Shaping an antibody against the Rho-binding antiterminator of Pseudoalteromonas

The surface that this antibody comes to cover is made of several beta strands, the loops beside them and a small part of a helix. It belongs to the Rho-binding antiterminator of Pseudoalteromonas, and the binder is an Fv, a pair of heavy and light variable domains.

Target sequence: MLSCEQHDYLEVACVYHFELEVTTTDGHSYLGLAKDVRYENKTQCLVLESGSVQNAVSIAQITSLVALTDNPYFQRVDAGF

Starting Fv: VH: QVQLQQSGPELVKPGVSVKISCKASGYTFTLHNMYWVKQRPGQGLEWIGWIFPAIGYTKYNEKFKGKATLTADTSSSTASMQLSSLTSEDSAVYFCARIYFGVMDYWGQGTSVTVSS VL: DIVLTQSPASLAVSLGQRATISCRASESVELGFTKFLNWYQQKPGQPPKLLIYRASNLESGIPARFSGSGSRTDFTLTINPVEADDVATYYCQQRKNGRYTFGSGTKLEIK

The predicted pose of the binder on its target:
Amino acid sequence: MLSCEQHDYLEVACVYHFELEVTTTDGHSYLGLAKDVRYENKTQCLVLESGSVQNAVSIAQITSLVALTDNPYFQRVDAGF
Amino acid sequence: QVQLQQSGPELVKPGVSVKISCKASGYTFTLHNMYWVKQRPGQGLEWIGWIFPAIGYTKYNEKFKGKATLTADTSSSTASMQLSSLTSEDSAVYFCARIYFGVMDYWGQGTSVTVSS
Amino acid sequence: DIVLTQSPASLAVSLGQRATISCRASESVELGFTKFLNWYQQKPGQPPKLLIYRASNLESGIPARFSGSGSRTDFTLTINPVEADDVATYYCQQRKNGRYTFGSGTKLEIK
């Protein structure tokens, strides 16, 4: 589960459409441009876009974010601890 | 169609400065960093630095600090690199390149800089 | 900075045979599950062309006879089978922590 500071990194990523690799609690990884944070099915989700396809990833299930876009804000964010 | 069009070749004398431009088209300039790479004849590739155009933030290879200055003009979608105090060691082909998903997927055609007395 | 050591510096391979190029990093180029190691092909007079990204992912439009493998500090580019169009110089490249380095290059020739 991401902290308040870690949610700020998601907002920055969505503003600039950073390319992210997002890992979830089940060990799966998702690649895409950070587009938005939305509620889908009463769950707060990070929307990732890869080509013409969008994936909604539950923020509560995110264990790590890796920025594939070089940027001044972060390279990696680990949820929890 | 993503394109990176670099300025033409430069023949210059030692001690002066040169500015190489890289005009981007076919994508949103502010959403992708621009990278600069040096290649001397018969040598490998050297990373110079990158610029984050949205706010002008730069990161340099330590070897090129003081030598290279990276800038970006978002209104013209143009990244530029200034090389200062040129010596024969600066004679090379210089490339700009875009990053997409962590890889340099599009490269400019290269700009040859020749420093001769 | 992370130093990338490529071997061999040059390689001559018969058409139809396998070429193997090694890239060794002075420290791990991984962060989490992400392997910040890419492979590029460069022919004379041309800019480099991306072949493999994040160690093992084949770039769109690149033939399946190119493959990459490895982890942490040891990485391999494999071309199997080698074709005449593969005559080029090959570079590994890392980008961990927003700092980029390239290997010294491996020149592939047909014998």

All structures and outcomes here are computer predictions, and nothing has been measured in a laboratory. Binder residues carry the prefix H: or L: for heavy or light chain, target residues have no prefix, and numbering runs sequentially along each chain. Each step makes replacements in the template, the best design so far. The first template is the starting Fv, which the model cannot place on the target with confidence.

Step 1, H:F52Y + L:R54L, scores below the template. It adds a hydroxyl to a ring in CDR-H2 and removes a positive charge from CDR-L2. Neither design has a reliable pose, so contacts cannot explain the drop.

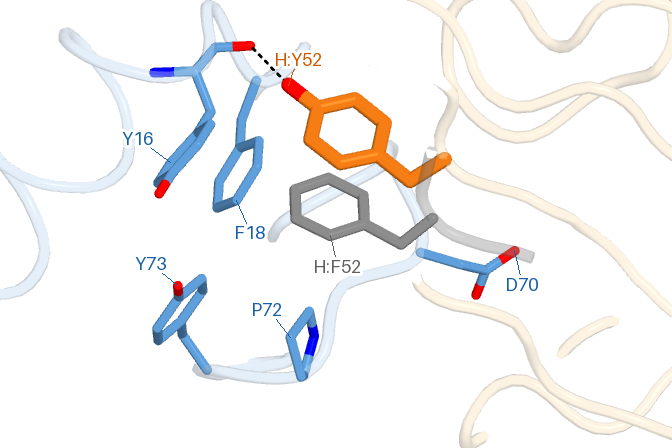
H:F52Y near Y16, F18 and P72, with the old side chain in gray, the new one in orange and target residues in blue. Only one of the repeated predictions is pictured each time, with dashes for its possible hydrogen bonds; some don't hold up in repeat predictions, and the text doesn't count them.

Step 2 combines H:N33R + H:Y35E + H:F101Y and is expected to hurt. Two charges enter CDR-H1 and a hydroxyl enters CDR-H3, but the binder's placement stays uncertain and the three effects cannot be separated.

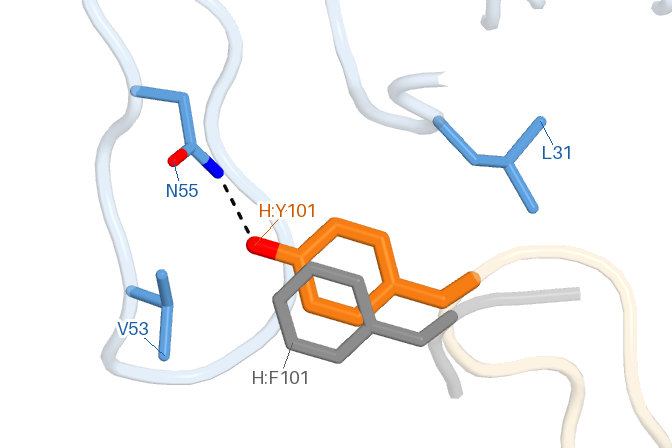
H:F101Y with target L31, V53 and N55, the old binder superposed on the new pose.

With H:N33R + H:F52I + L:L31W, step 3 falls below the template. CDR-H1 gains a charge, CDR-H2 loses a ring and CDR-L1 gains a bulky one. No dependable interface emerges to show which matters.

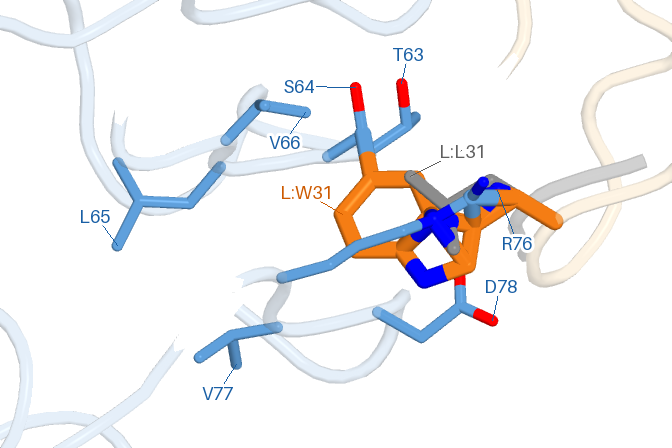
L:L31W with V66, R76 and neighboring target residues, the old binder superposed on the new pose.

L:T34A, made alone in step 4, is expected to hurt. Alanine lacks the hydroxyl and methyl of this CDR-L1 threonine. They may be useful, although there is no trustworthy pose in which to see why.

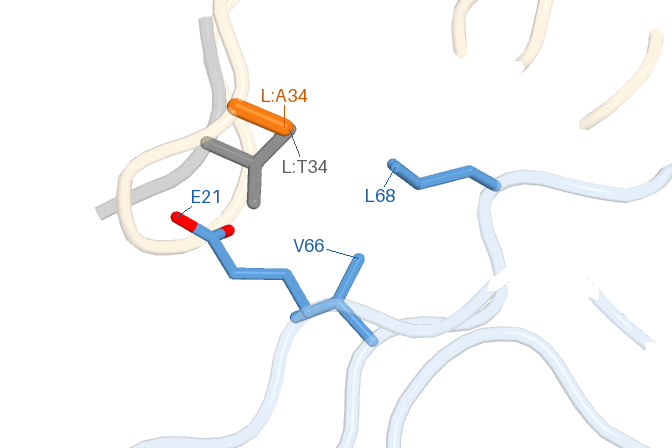
L:T34A beside E21, V66 and L68.

Step 5, L:T34A + L:R95L, scores lower than the template. Exchanging a CDR-L3 arginine for a hydrophobic side chain does not make up for the alanine, and the pose remains unresolved.

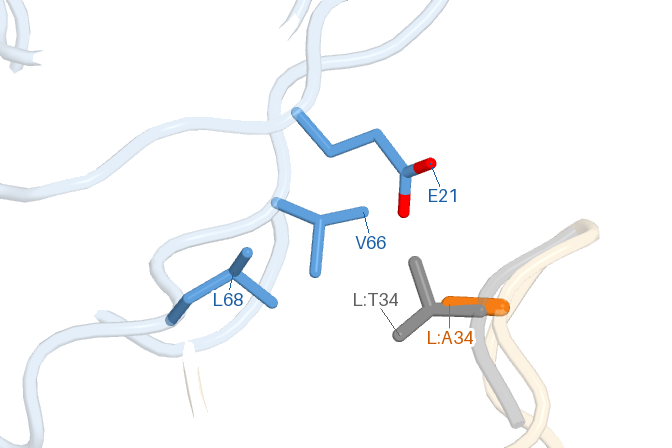
L:T34A in the double variant, with E21, V66 and L68.

In step 6, L:L31Y scores above the template and takes its place. The binder now has a credible pose, with the CDR-L1 tyrosine lying against V66, Q75 and R76. A flat ring with a polar tip plausibly suits this mixture of hydrophobic and polar side chains better than leucine. Because it is the only change, it earns the credit.

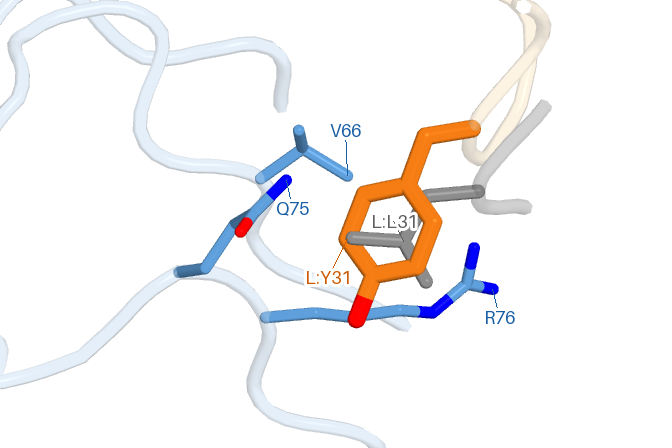
L:L31Y with V66, Q75 and R76.

Step 7, H:N33W + H:Y57R + L:F33Y, scores far below the new template, and the pose becomes unreliable again. In the template, H:N33 hydrogen bonds to the backbone of D70, H:Y57 rests on P72, and L:F33 touches T23 while its backbone bonds to E21. Tryptophan may be too large for the asparagine's place, and arginine may be a poor partner for proline, but neither is tested alone.

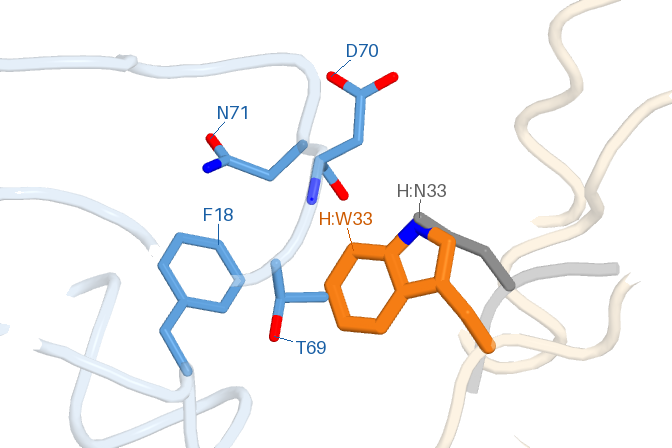
H:N33W with F18, T69, D70 and N71.

H:Y57K + L:T34R, in step 8, is expected to hurt badly. The model can no longer settle on a pose. Before the change, H:Y57 covers P72, and L:T34 hydrogen bonds to E21 and sits against L68. Arginine might seem a natural partner for E21, but a long side chain may not fit where the short threonine does. The lost tyrosine could equally be responsible.

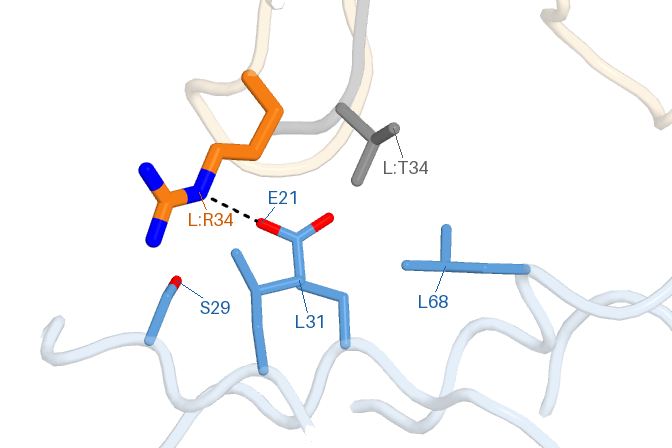
L:T34R with E21, S29, L31 and L68 of the target.

Step 9 makes H:F52Y + H:Y57D + L:R95F and lands far below the template, without a dependable pose. In the template, H:F52 nestles among Y16, F18 and P72, and H:Y57 also meets P72. L:R95 lies against L68, bonds to its backbone and forms a salt bridge with D70, two polar roles that a phenylalanine side chain cannot fill. Steps 7 to 9 all put a charge at H:57, which casts suspicion on that change without isolating it.

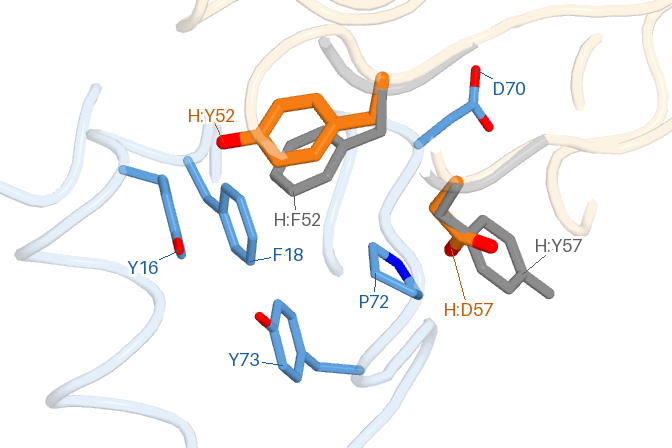
H:F52Y and H:Y57D with Y16, F18, D70 and P72, the variant superposed on the earlier design's pose.

Step 10, L:F33K + L:R54H, scores level with the template, which is kept. The phenylalanine's contact with T23 and backbone bond to E21 give way to a lysine that only grazes E21. L:R54 merely brushes target L31, and histidine makes no lasting contact. Neither original side chain appears essential.

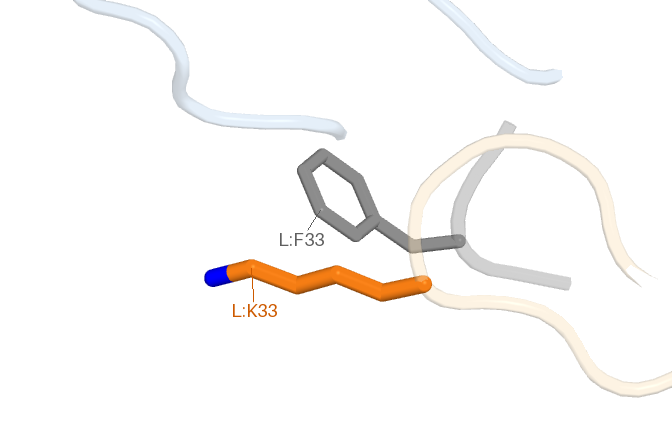
L:F33K, with the old binder superposed on the new pose and no target residue near enough to draw.

L:G98S makes no clear difference in step 11 and is not retained. Where the CDR-L3 glycine skims D70 and Q75, serine lies against D70 and hydrogen bonds to it. However, L:F33 loses T23 and L:R95 loses its packing against L68, which may offset the new bond.

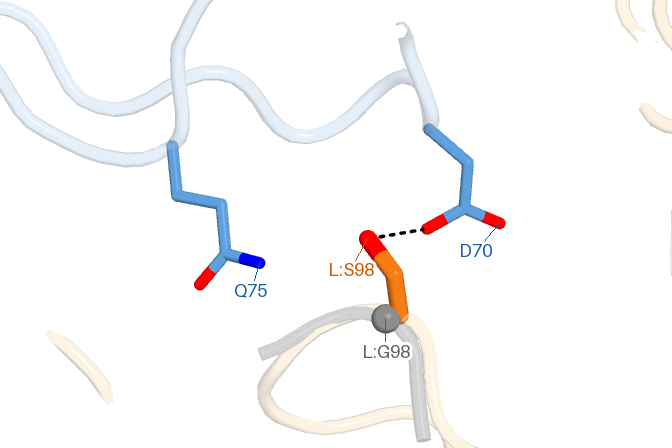
L:G98S with D70 and Q75.

Step 12 tests L:F33Y alone, and it scores about the same as the template. The backbone bond to E21 and the packing against T23 fade to light contacts with E21, T23, G27 and S29. The template stays, and the collapse in step 7 now points toward the heavy chain replacements.

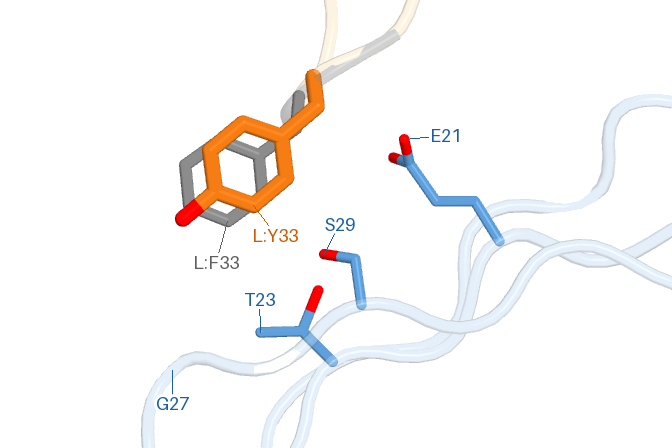
L:F33Y with E21, T23, G27 and S29.

In step 13, H:Y100E is expected neither to help nor to hurt. The CDR-H3 tyrosine has only glancing contact with E19 and L33, and glutamate holds none, while H:F101 loses touch with G32. The position seems peripheral enough to tolerate an acid. The template is unchanged.

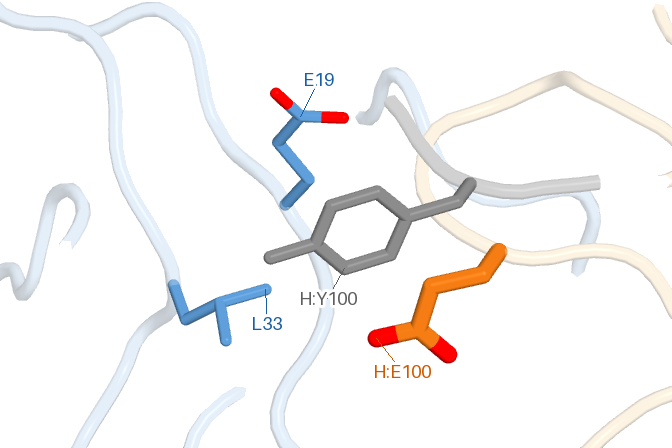
H:Y100E with target E19 and L33.

H:Y35F + L:Y100M, step 14, roughly ties with the template and is set aside. Both tyrosines lie against D70 and hydrogen bond to it, whereas phenylalanine hardly reaches it and methionine has no stable contact. Elsewhere H:H32 gains a bond to E19, H:F52 shifts from P72 to T69, H:I55 replaces H:L31 against Y16, and L:R95 loses packing on L68. The rearrangement may compensate for the missing hydroxyls.

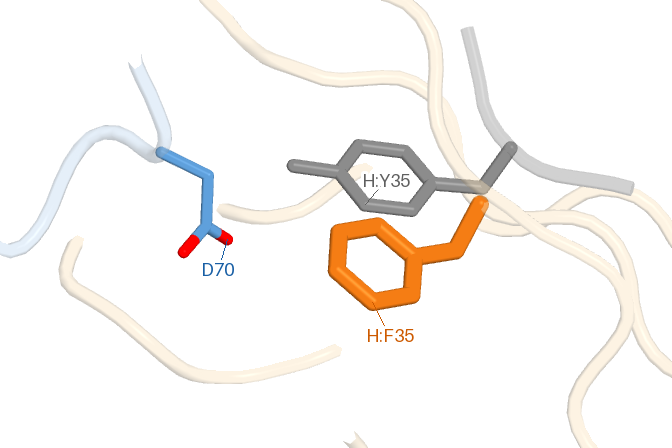
H:Y35F beside D70.

Step 15, H:L31I + H:G102A, is expected to help, and both replacements enter the template. In CDR-H1, leucine's packing against Y16 becomes a light touch of isoleucine on Y16, H17, L33 and T69. In CDR-H3, glycine scarcely meets E19 and L68, whereas alanine sets a methyl against L68, a plausible hydrophobic gain. H:F101 loses L33, and H:H32, H:F52 and H:I55 shift as in step 14, where those shifts bring no net benefit. The credit belongs to the pair.

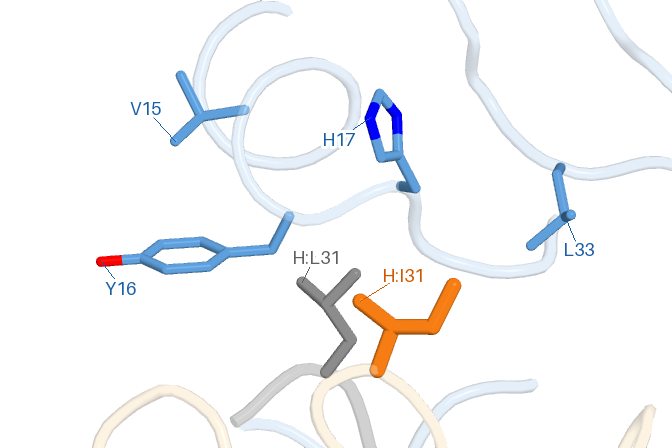
H:L31I with target V15, Y16, H17 and L33.

Step 16 brings H:Y57F + L:N97D and scores on a par with the template, so neither is adopted. Phenylalanine rests on P72 just as tyrosine does, suggesting that the ring matters more than the hydroxyl. In CDR-L3, aspartate has a looser contact with Q75 than asparagine, and H:A54 loses its contact with Y16.

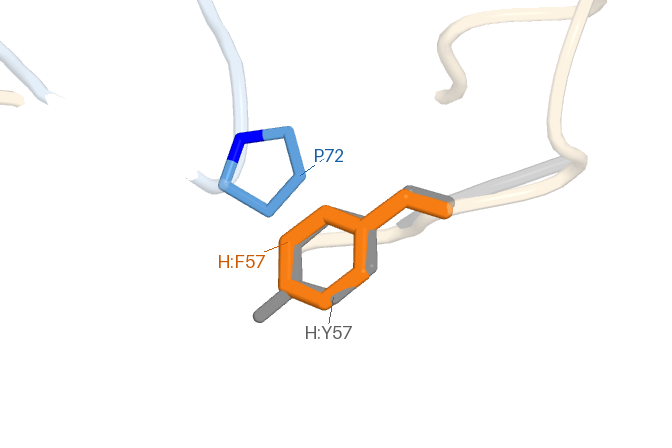
H:Y57F beside P72.

On its own in step 17, L:N97D scores much like the template and is left out. The contact with Q75 loosens again at no evident cost. This also makes it unlikely that step 16 hides two large, opposing effects.

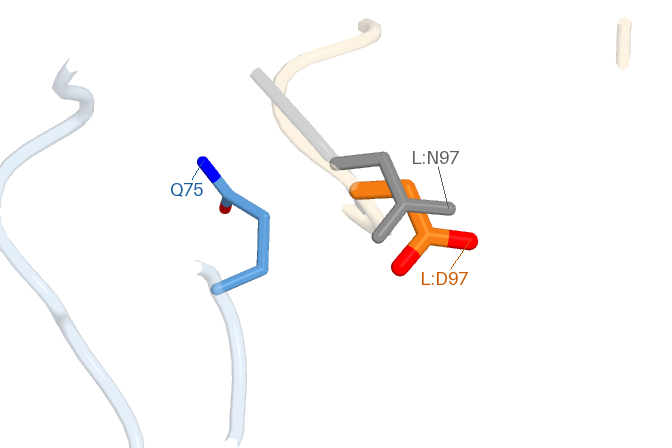
L:N97D beside Q75.

Step 18, H:W50H + H:A54S + L:F36K, scores above the template and is carried forward. In CDR-L1, L:K36 trades phenylalanine's contact with L68 for a salt bridge to E21. In CDR-H2, the smaller H:H50 keeps D70 but gives up N71, and H:S54 only brushes Y16, against which alanine packs. H:Y57 gains D70 and N71, and H:I31 gains H17. Meanwhile D70 loses its salt bridge with L:R95, its bond to L:Y100 and its packing with H:N33. The new charge pair is an attractive explanation, but no variant separates the three replacements.

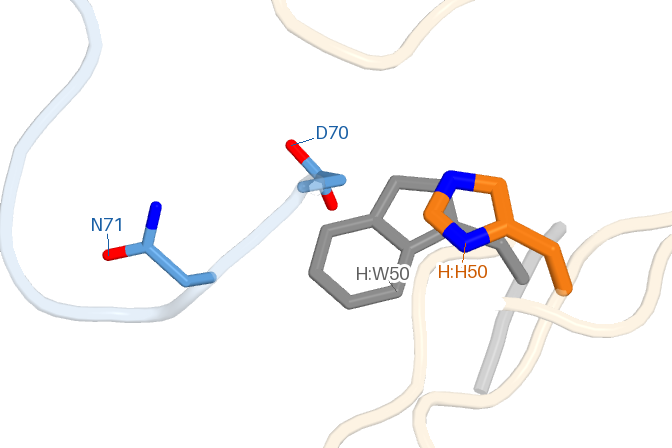
H:W50H with D70 and N71.

This design is the best overall. It carries H:L31I + H:W50H + H:A54S + H:G102A + L:L31Y + L:F36K and scores far above the start, with a predicted interface of moderate confidence.

Final Fv: VH: QVQLQQSGPELVKPGVSVKISCKASGYTFTIHNMYWVKQRPGQGLEWIGHIFPSIGYTKYNEKFKGKATLTADTSSSTASMQLSSLTSEDSAVYFCARIYFAVMDYWGQGTSVTVSS VL: DIVLTQSPASLAVSLGQRATISCRASESVEYGFTKKLNWYQQKPGQPPKLLIYRASNLESGIPARFSGSGSRTDFTLTINPVEADDVATYYCQQRKNGRYTFGSGTKLEIK

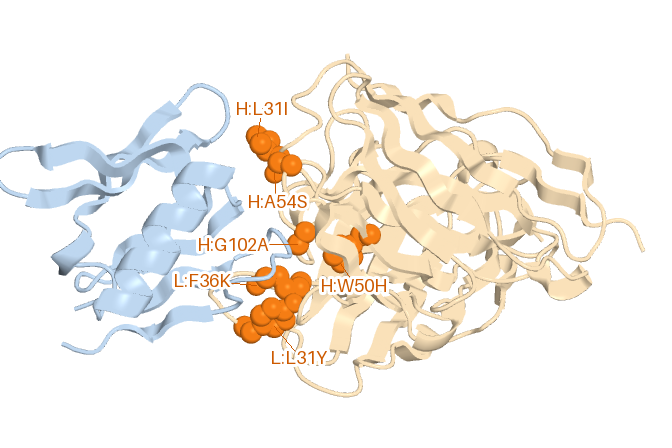
The final complex, with the target in pale blue, the binder in pale orange and side chains that differ from the start as orange spheres.

The predictions favor a binder that covers this target's hydrophobic patches and gives its acidic residues polar partners. Y16, F18 and P72 are covered by the rings of H:F52 and H:Y57, together with H:I55. H:F101 spreads over target L31, G32, L33 and L68, and the small H:A102 also meets L68. Tyrosine at L:31 is the only replacement shown to help by itself, although it is not among the final model's main contacts.

Among the acids, E19 takes hydrogen bonds from H:H32 and the backbone of H:F101. E21 pairs with the short hydroxyl side chain of L:T34, the backbone of L:F33 and the positive L:K36. D70 forms a salt bridge with H:K59 and a backbone bond with H:N33, while L:R95 bonds to the backbone of A67 and L68.

The predictions leave room for variation at L:33, L:97, L:98 and H:100. They argue against alanine at L:34 and, on evidence from combined replacements only, against a charge at H:57, a large side chain at H:33 or L:34, and the loss of H:F52 or L:R95.